Q: The target is a DNA starvation/stationary phase protection protein from Bacillales.

Target sequence: MAIEHAHSHRHPEESAAITLNHLVANLGVLYVKLHQYHWHVKGPHFFTLHAKFEELYNDTTGYFDSFAERLLQLGERPYSTLQEFNEHAFIKEEVYQQEIHADKMVEDLVNDYRAIRDYTVKGIELAGNEGDTVTEDMLIEYKNNLDFQLWNLQAYLGKDATEGE

Starting minibinder: GLEEARRGLIEEMVEDGLSRAEAERRAQRVLDRVRRRAALEGPEAMTDESLLHRFQMAGSKLMAEVLKAAEARARSSRSGRRSRRR

Computed backbone of the complex, before any changes:
């Protein structure tokens, strides 16, 4: 929400295609971030979280590919370099220099997934307004998946799905 | 160590809803497979460090299967009926 107000005061580039491309960038960053957590997680829930982060980056890879290919179907050029991902992503990553508690990894992912979900909801509205029913359907399905993943991550933290919204 | 890792895997599966007996059986099967495969590869694979690492990786794959089954049950409950996980 705040990101879009900062960038979208009379922004000429609001469209479903722009949303898809920003999702491509963010999923590129998220893919790396999920690997970082997968590699470094320690603690009494190692087996669960090591497996869950892998499941999540495989899930992320699927949507990453689908959105990039949808852009091509629309005649648009997907971002496809690490530089482009870094320039257009709004989720943040950090060099792993100190141990991060497993719960903090999951909390950070909840924040990232919420930001991506909110941006996806904006994309659903834009695609609908443009009559792009295929992109709209793709983004609705992704939103459903994001809601499911958020529920699971919050449950790990002992929280209801919408706690902290 | 390896015994601590085996017990940890069991506890995580129990936390996810498996009976302790089933969790113990699955964890032991993973351990037996890890030892058997390491023995076939030779002495370098049979060190405590190598066996622990191999068990951690194989145990995580088992846990991935457990989590995938739980997610499938949770997704099917969203078809408009009450949850059946209880």

A: All structures and outcomes here are computed, and no binding has been measured.

Q: The first variant combines G8Q and R84P. The binder's Gly8, in helix 1, grazes the target's Phe47, while its loop residue Arg84 has no lasting contact. What happens?

A: It scores above the starting design and becomes the incumbent. Gln8 hydrogen-bonds to the backbone of the target's Gly43 and Pro44 and rests against Pro44 and Phe47. Pro84 makes no lasting contact. Glutamine's reach to the target loop is the likelier explanation, though neither replacement is tested alone.

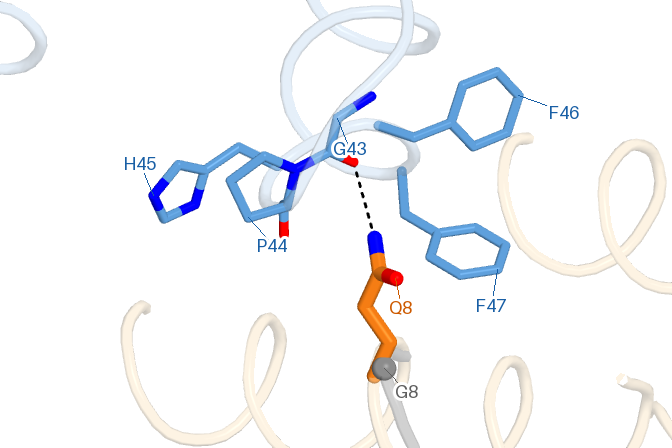
G8Q beside the target's Gly43, Pro44 and Phe47, with the old side chain gray, the new one orange and target residues blue. Dashes in these pictures mark polar contacts in a single prediction; the discussion ignores those that don't recur across predictions.

Q: What about G59A with A74T? Both are in binder helix 3, where Gly59 brushes the target's Phe47 and Ala74 lies against its Trp151.

A: The pair scores far below the incumbent, and no reliable binding arrangement emerges. Either larger side chain might crowd the interface, and threonine also suits a helix less well than alanine.

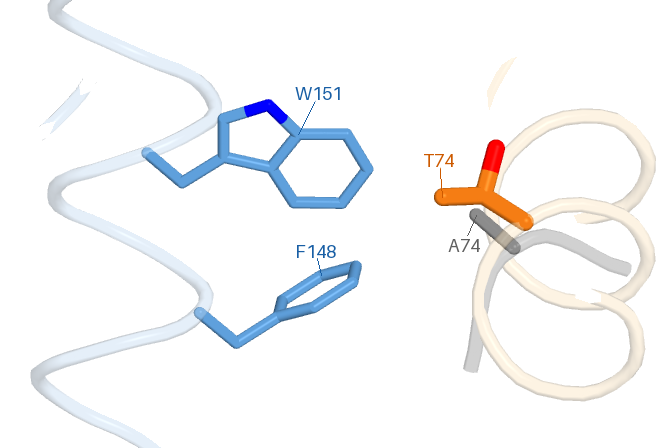
A74T near the target's Phe148 and Trp151.

Q: Leu9, in binder helix 1, sits against the target's Phe47. How does L9R fare?

A: It falls far below the incumbent, with no dependable placement on the target. Arginine puts a charge where leucine offers a compact, oily surface, so it probably spoils the nonpolar fit around the ring.

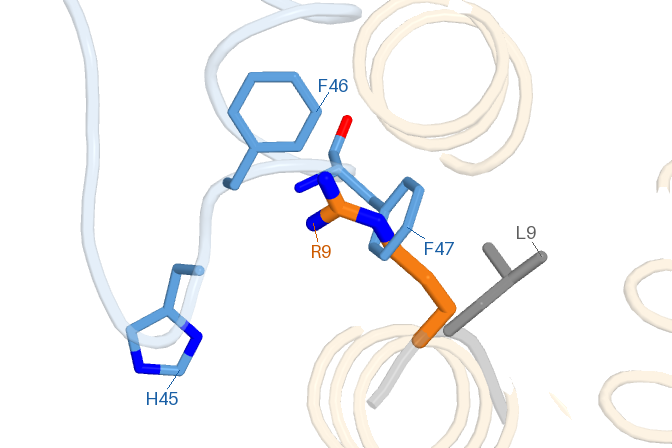
L9R laid onto the incumbent's pose, by the target's His45, Phe46 and Phe47.

Q: Take E12Y with R75D. The binder's Glu12 touches the target's His45 and Phe47, and hydrogen-bonds to Thr48 and the backbone of Phe47 and Thr48. Arg75, in binder helix 3, hydrogen-bonds to the target's Asn145 and leans on Phe148.

A: This variant scores far below the incumbent, and its docking is uncertain. Tyrosine is unlikely to reproduce a carboxylate's hydrogen bonds, while aspartate reverses arginine's charge and shortens its reach. Either could be responsible.

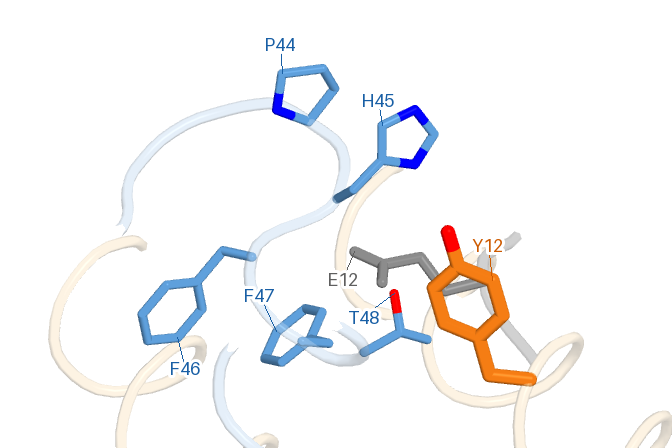
E12Y beside the target's His45, Phe47 and Thr48.

Q: And L9A, at the binder leucine that meets the target's Phe47?

A: The score is far below the incumbent's, and the prediction settles on no convincing complex. Alanine is nonpolar but probably too small to cover the ring. Together with the arginine result, this suggests that both leucine's size and its oily character matter.

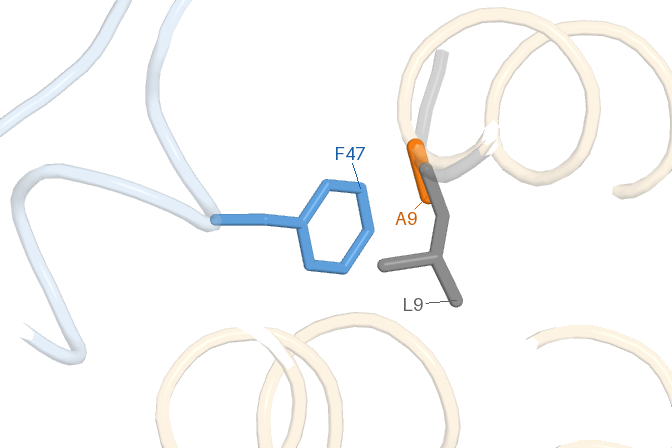
L9A laid onto the incumbent's pose, next to the target's Phe47.

Q: How about E12V with G59Y? The binder's Glu12 hydrogen-bonds around the target's Phe47 and Thr48, and its Gly59 just meets Phe47.

A: Together they land far below the incumbent, without a trustworthy binding position. Valine's side chain cannot hydrogen-bond, and tyrosine may occupy space that glycine leaves for the target's ring. The effects cannot be separated.

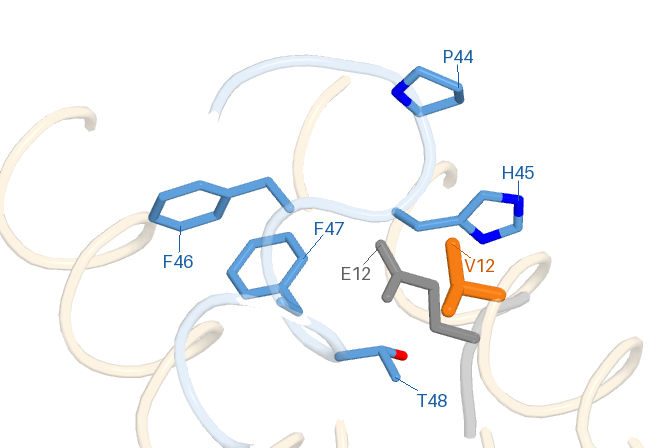
E12V laid onto the incumbent's pose, near the target's His45, Phe47 and Thr48.

Q: Consider E15L with S60A. Glu15, in binder helix 1, skims the target's His45. Ser60, in helix 3, lies against the target's His50 and hydrogen-bonds to it and to the backbone of Ala51.

A: That scores far below the incumbent, leaving the binder's placement unresolved. Losing serine's hydroxyl is a plausible cause, since alanine cannot make those bonds, but the leucine could contribute too.

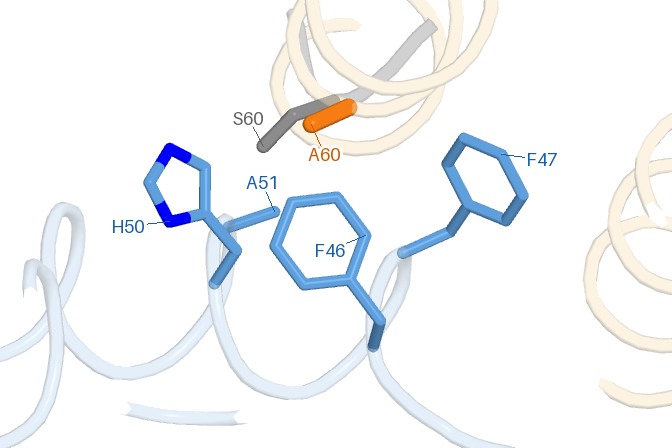
S60A near the target's His50 and Ala51.

Q: What do M63K and L67F do? In binder helix 3, Met63 contacts the target's Phe47 and Ala51, and Leu67 contacts its Thr48, Ala51 and Lys52.

A: They put the score far below the incumbent's, and no credible complex is predicted. Lysine brings charge to a nonpolar patch, and phenylalanine may be too bulky for leucine's place. One or both could disrupt the fit.

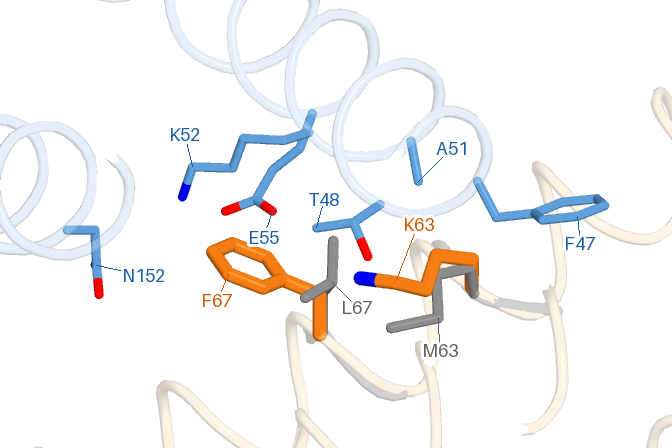
L67F and M63K laid onto the incumbent's pose, facing the target's Phe47, Thr48, Ala51 and Lys52.

Q: Glu71, in binder helix 3, forms a salt bridge with the target's Lys52 and touches Phe148, but sits near the like-charged Glu55. What comes of E71R?

A: It scores below the incumbent. Arg71 pairs with the target's Glu55 instead and still touches Phe148, while the binder's Arg75 loses its contact with that ring. A positive charge may be awkward near the target's Lys52, offsetting the new bridge.

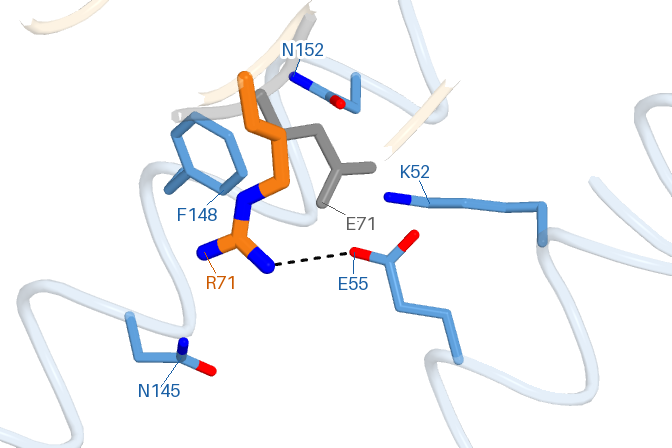
E71R among the target's Lys52, Glu55 and Phe148.

Q: What of E12D with R75M? The binder's Glu12 bonds to the target's Phe47 and Thr48, and its Arg75 engages Asn145 and Phe148.

A: Here the score drops far below the incumbent's, with no well-defined docking. Aspartate keeps the charge but may be too short to reach the target backbone. Methionine gives up arginine's hydrogen bonding, however, so the result cannot be pinned on position 12.

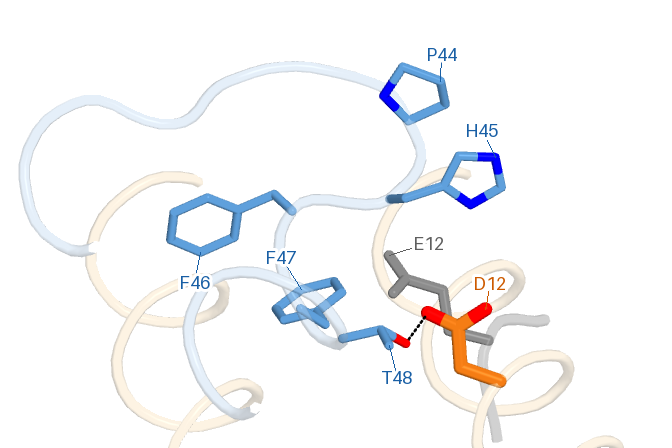
E12D beside the target's His45, Phe47 and Thr48.

Q: Gln56, in binder helix 3, rests against the target's Phe46 and Phe47. How does Q56M compare?

A: It scores above the incumbent and takes its place. Met56 touches the same rings, and its flexible, nonpolar chain probably suits them better than an amide does. The gain comes even though the binder's Ser60 and Met63 lose their contacts with the target's Ala51.

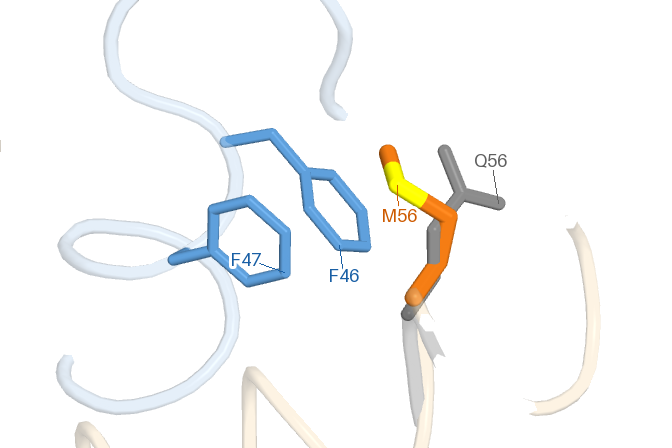
Q56M against the target's Phe46 and Phe47.

Q: And E71K with R78E? In this incumbent, the binder's Glu71 touches the target's Phe148 and lies near Glu55. Arg78, further along helix 3, has no persistent contact.

A: The combination comes in below the incumbent. Lys71 makes a salt bridge with the target's Glu55 and stays against Phe148, while Glu78 remains unengaged. This echoes E71R and suggests that a positive charge is unhelpful here, although R78E may play a part.

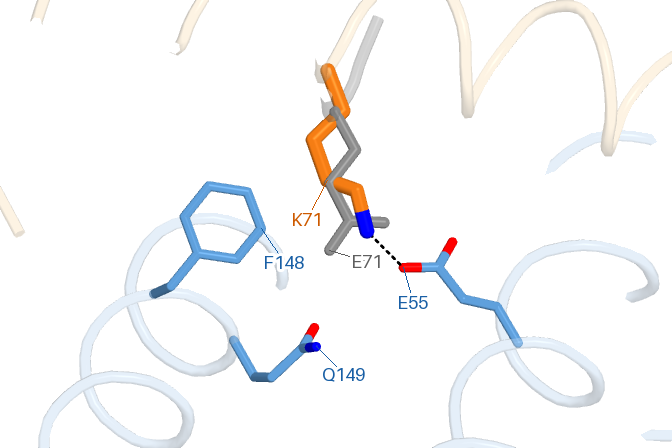
E71K near the target's Glu55 and Phe148.

Q: Asp16, in binder helix 1, has no regular partner on the target. What does D16N do?

A: The variant scores above the incumbent and is carried forward. Asn16 hydrogen-bonds to the target's Thr48, and the binder's Met63 regains contact with Ala51. The amide can donate a hydrogen bond as well as accept one, and removing a negative charge near the binder's Glu12 may also help.

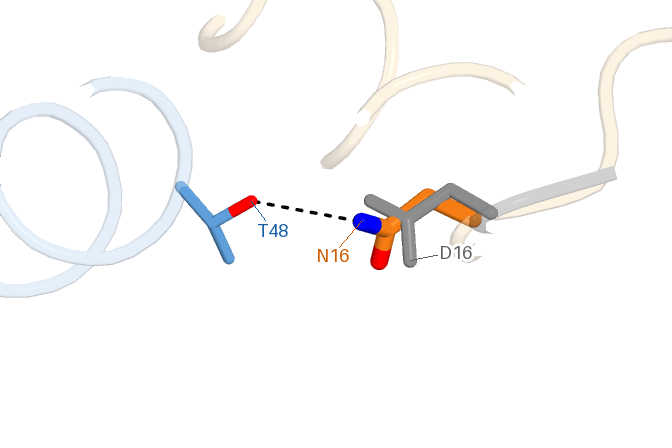
D16N next to the target's Thr48.

Q: What about A5L with A64M? Ala5, in binder helix 1, only lightly touches the target's Phe47, as Ala64 in helix 3 does its Ala51.

A: Scoring above the incumbent, this pair replaces it. Leu5 settles against the target's Phe47 and Met64 against Ala51 and Glu54, though the binder's Met56 loses touch with Phe47. The longer nonpolar chains appear to fill space that alanine leaves open, but their separate contributions are unknown.

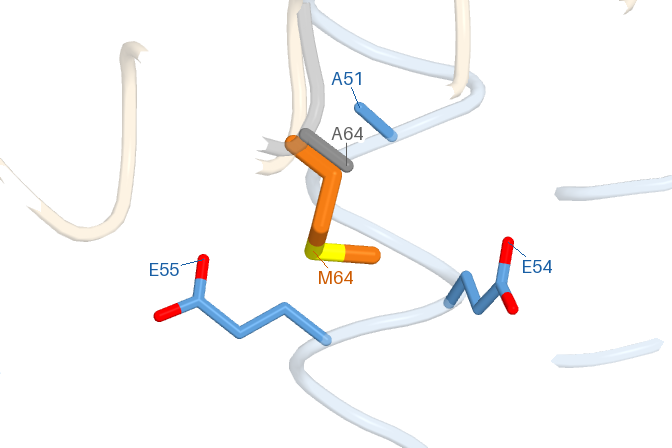
A64M beside the target's Ala51, Glu54 and Glu55.

Q: Neither Val14, in binder helix 1, nor Arg37, in helix 2, keeps contact with the target. How do V14I and R37N fare together?

A: They score about level with the incumbent, which stays. Neither new side chain engages the target, which fits the lack of change. A salt bridge between the binder's Lys61 and the target's Glu54 disappears without evident cost.

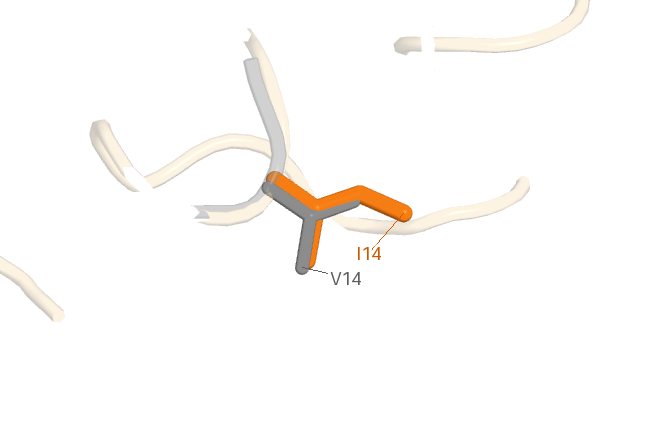
V14I, with no target residue close enough to be drawn.

Q: Met57, in binder helix 3, lies against the target's His50. What happens with M57F?

A: Its score is below the incumbent's. Phe57 makes no lasting contact with the target. The rigid ring probably cannot bend toward the histidine as methionine does.

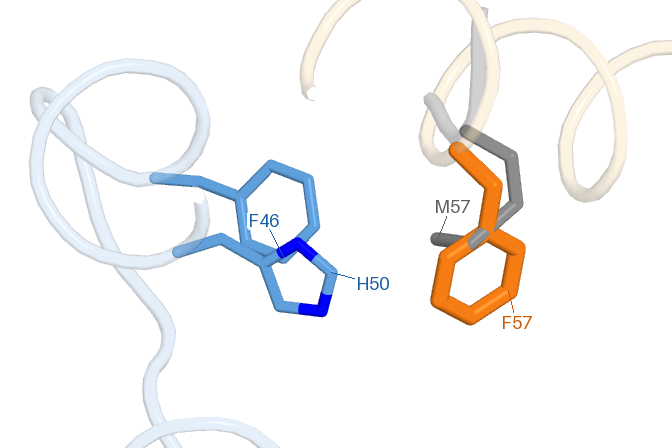
M57F near the target's Phe46 and His50.

Q: The binder's Gln8 hydrogen-bonds to the backbone of the target's Gly43 and Pro44, and touches Pro44 and Phe47. What about Q8E?

A: It scores far below the incumbent. Glu8 keeps only the Phe47 contact. Elsewhere, the binder's Asn16 and Lys61 lose their bonds to the target's Thr48 and Glu54, while its Met57 gains contact with Phe46. Glutamate has nearly glutamine's shape but cannot donate hydrogen bonds to backbone carbonyls, which probably explains the drop.

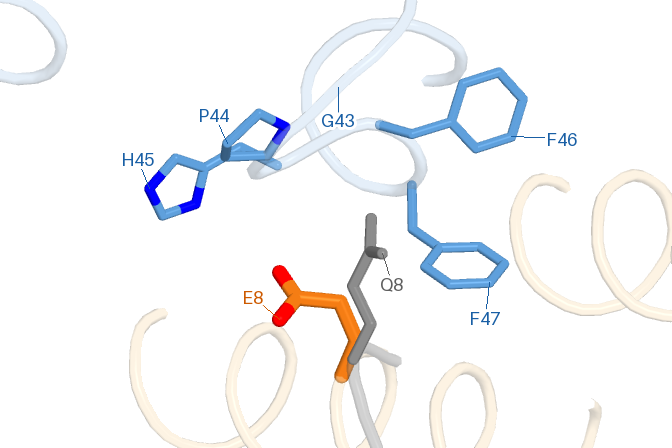
Q8E beside the target's Gly43, Pro44 and Phe47.

Q: Which design is best overall?

A: The one carrying A5L, G8Q, D16N, Q56M, A64M and R84P. It scores far above the start, and its interface is predicted with confidence.

Final sequence: GLEELRRQLIEEMVENGLSRAEAERRAQRVLDRVRRRAALEGPEAMTDESLLHRFMMAGSKLMMEVLKAAEARARSSRSGRRSPRR

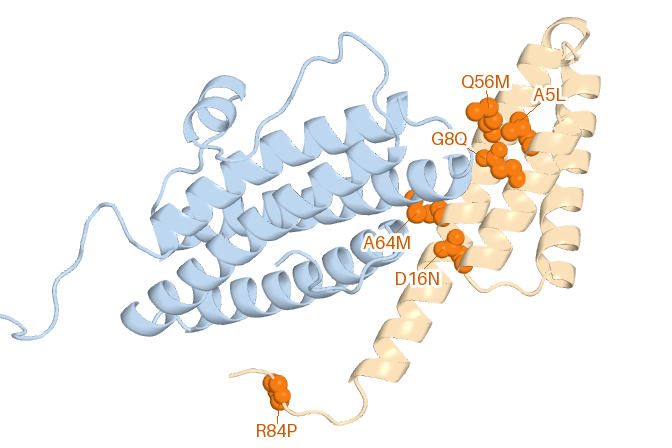
The whole final complex, with the target pale blue, the binder pale orange and side chains that differ from the start as orange spheres.

Q: What does this target want from a binder?

A: The predictions favor a nonpolar surround for the target's Phe47, supplied by the binder's Leu5, Leu9, Phe55 and Met63, with Gly59 possibly leaving room. Flexible methionines at binder positions 56, 57 and 64 suit the target's Phe46, His50 and Ala51 respectively, and Leu67 covers Ala51 and Lys52.

They also favor well-placed polar groups. The binder's Gln8 and Glu12 bond to the target backbone between Gly43 and Thr48, its Asn16 to Thr48, and its Ser60 to His50. Further along, the binder's Glu71 pairs with the target's Lys52, Ala74 meets Phe148 and Trp151, and Arg75 engages Asn145 and Phe148.

In the binder, the predictions argue against shrinking or charging Leu9, an acid at position 8, a phenylalanine at 57 and a positive charge at 71. Glu12, Gly59, Ser60, Met63, Leu67, Ala74 and Arg75 also look worth keeping, though that evidence comes only from paired replacements.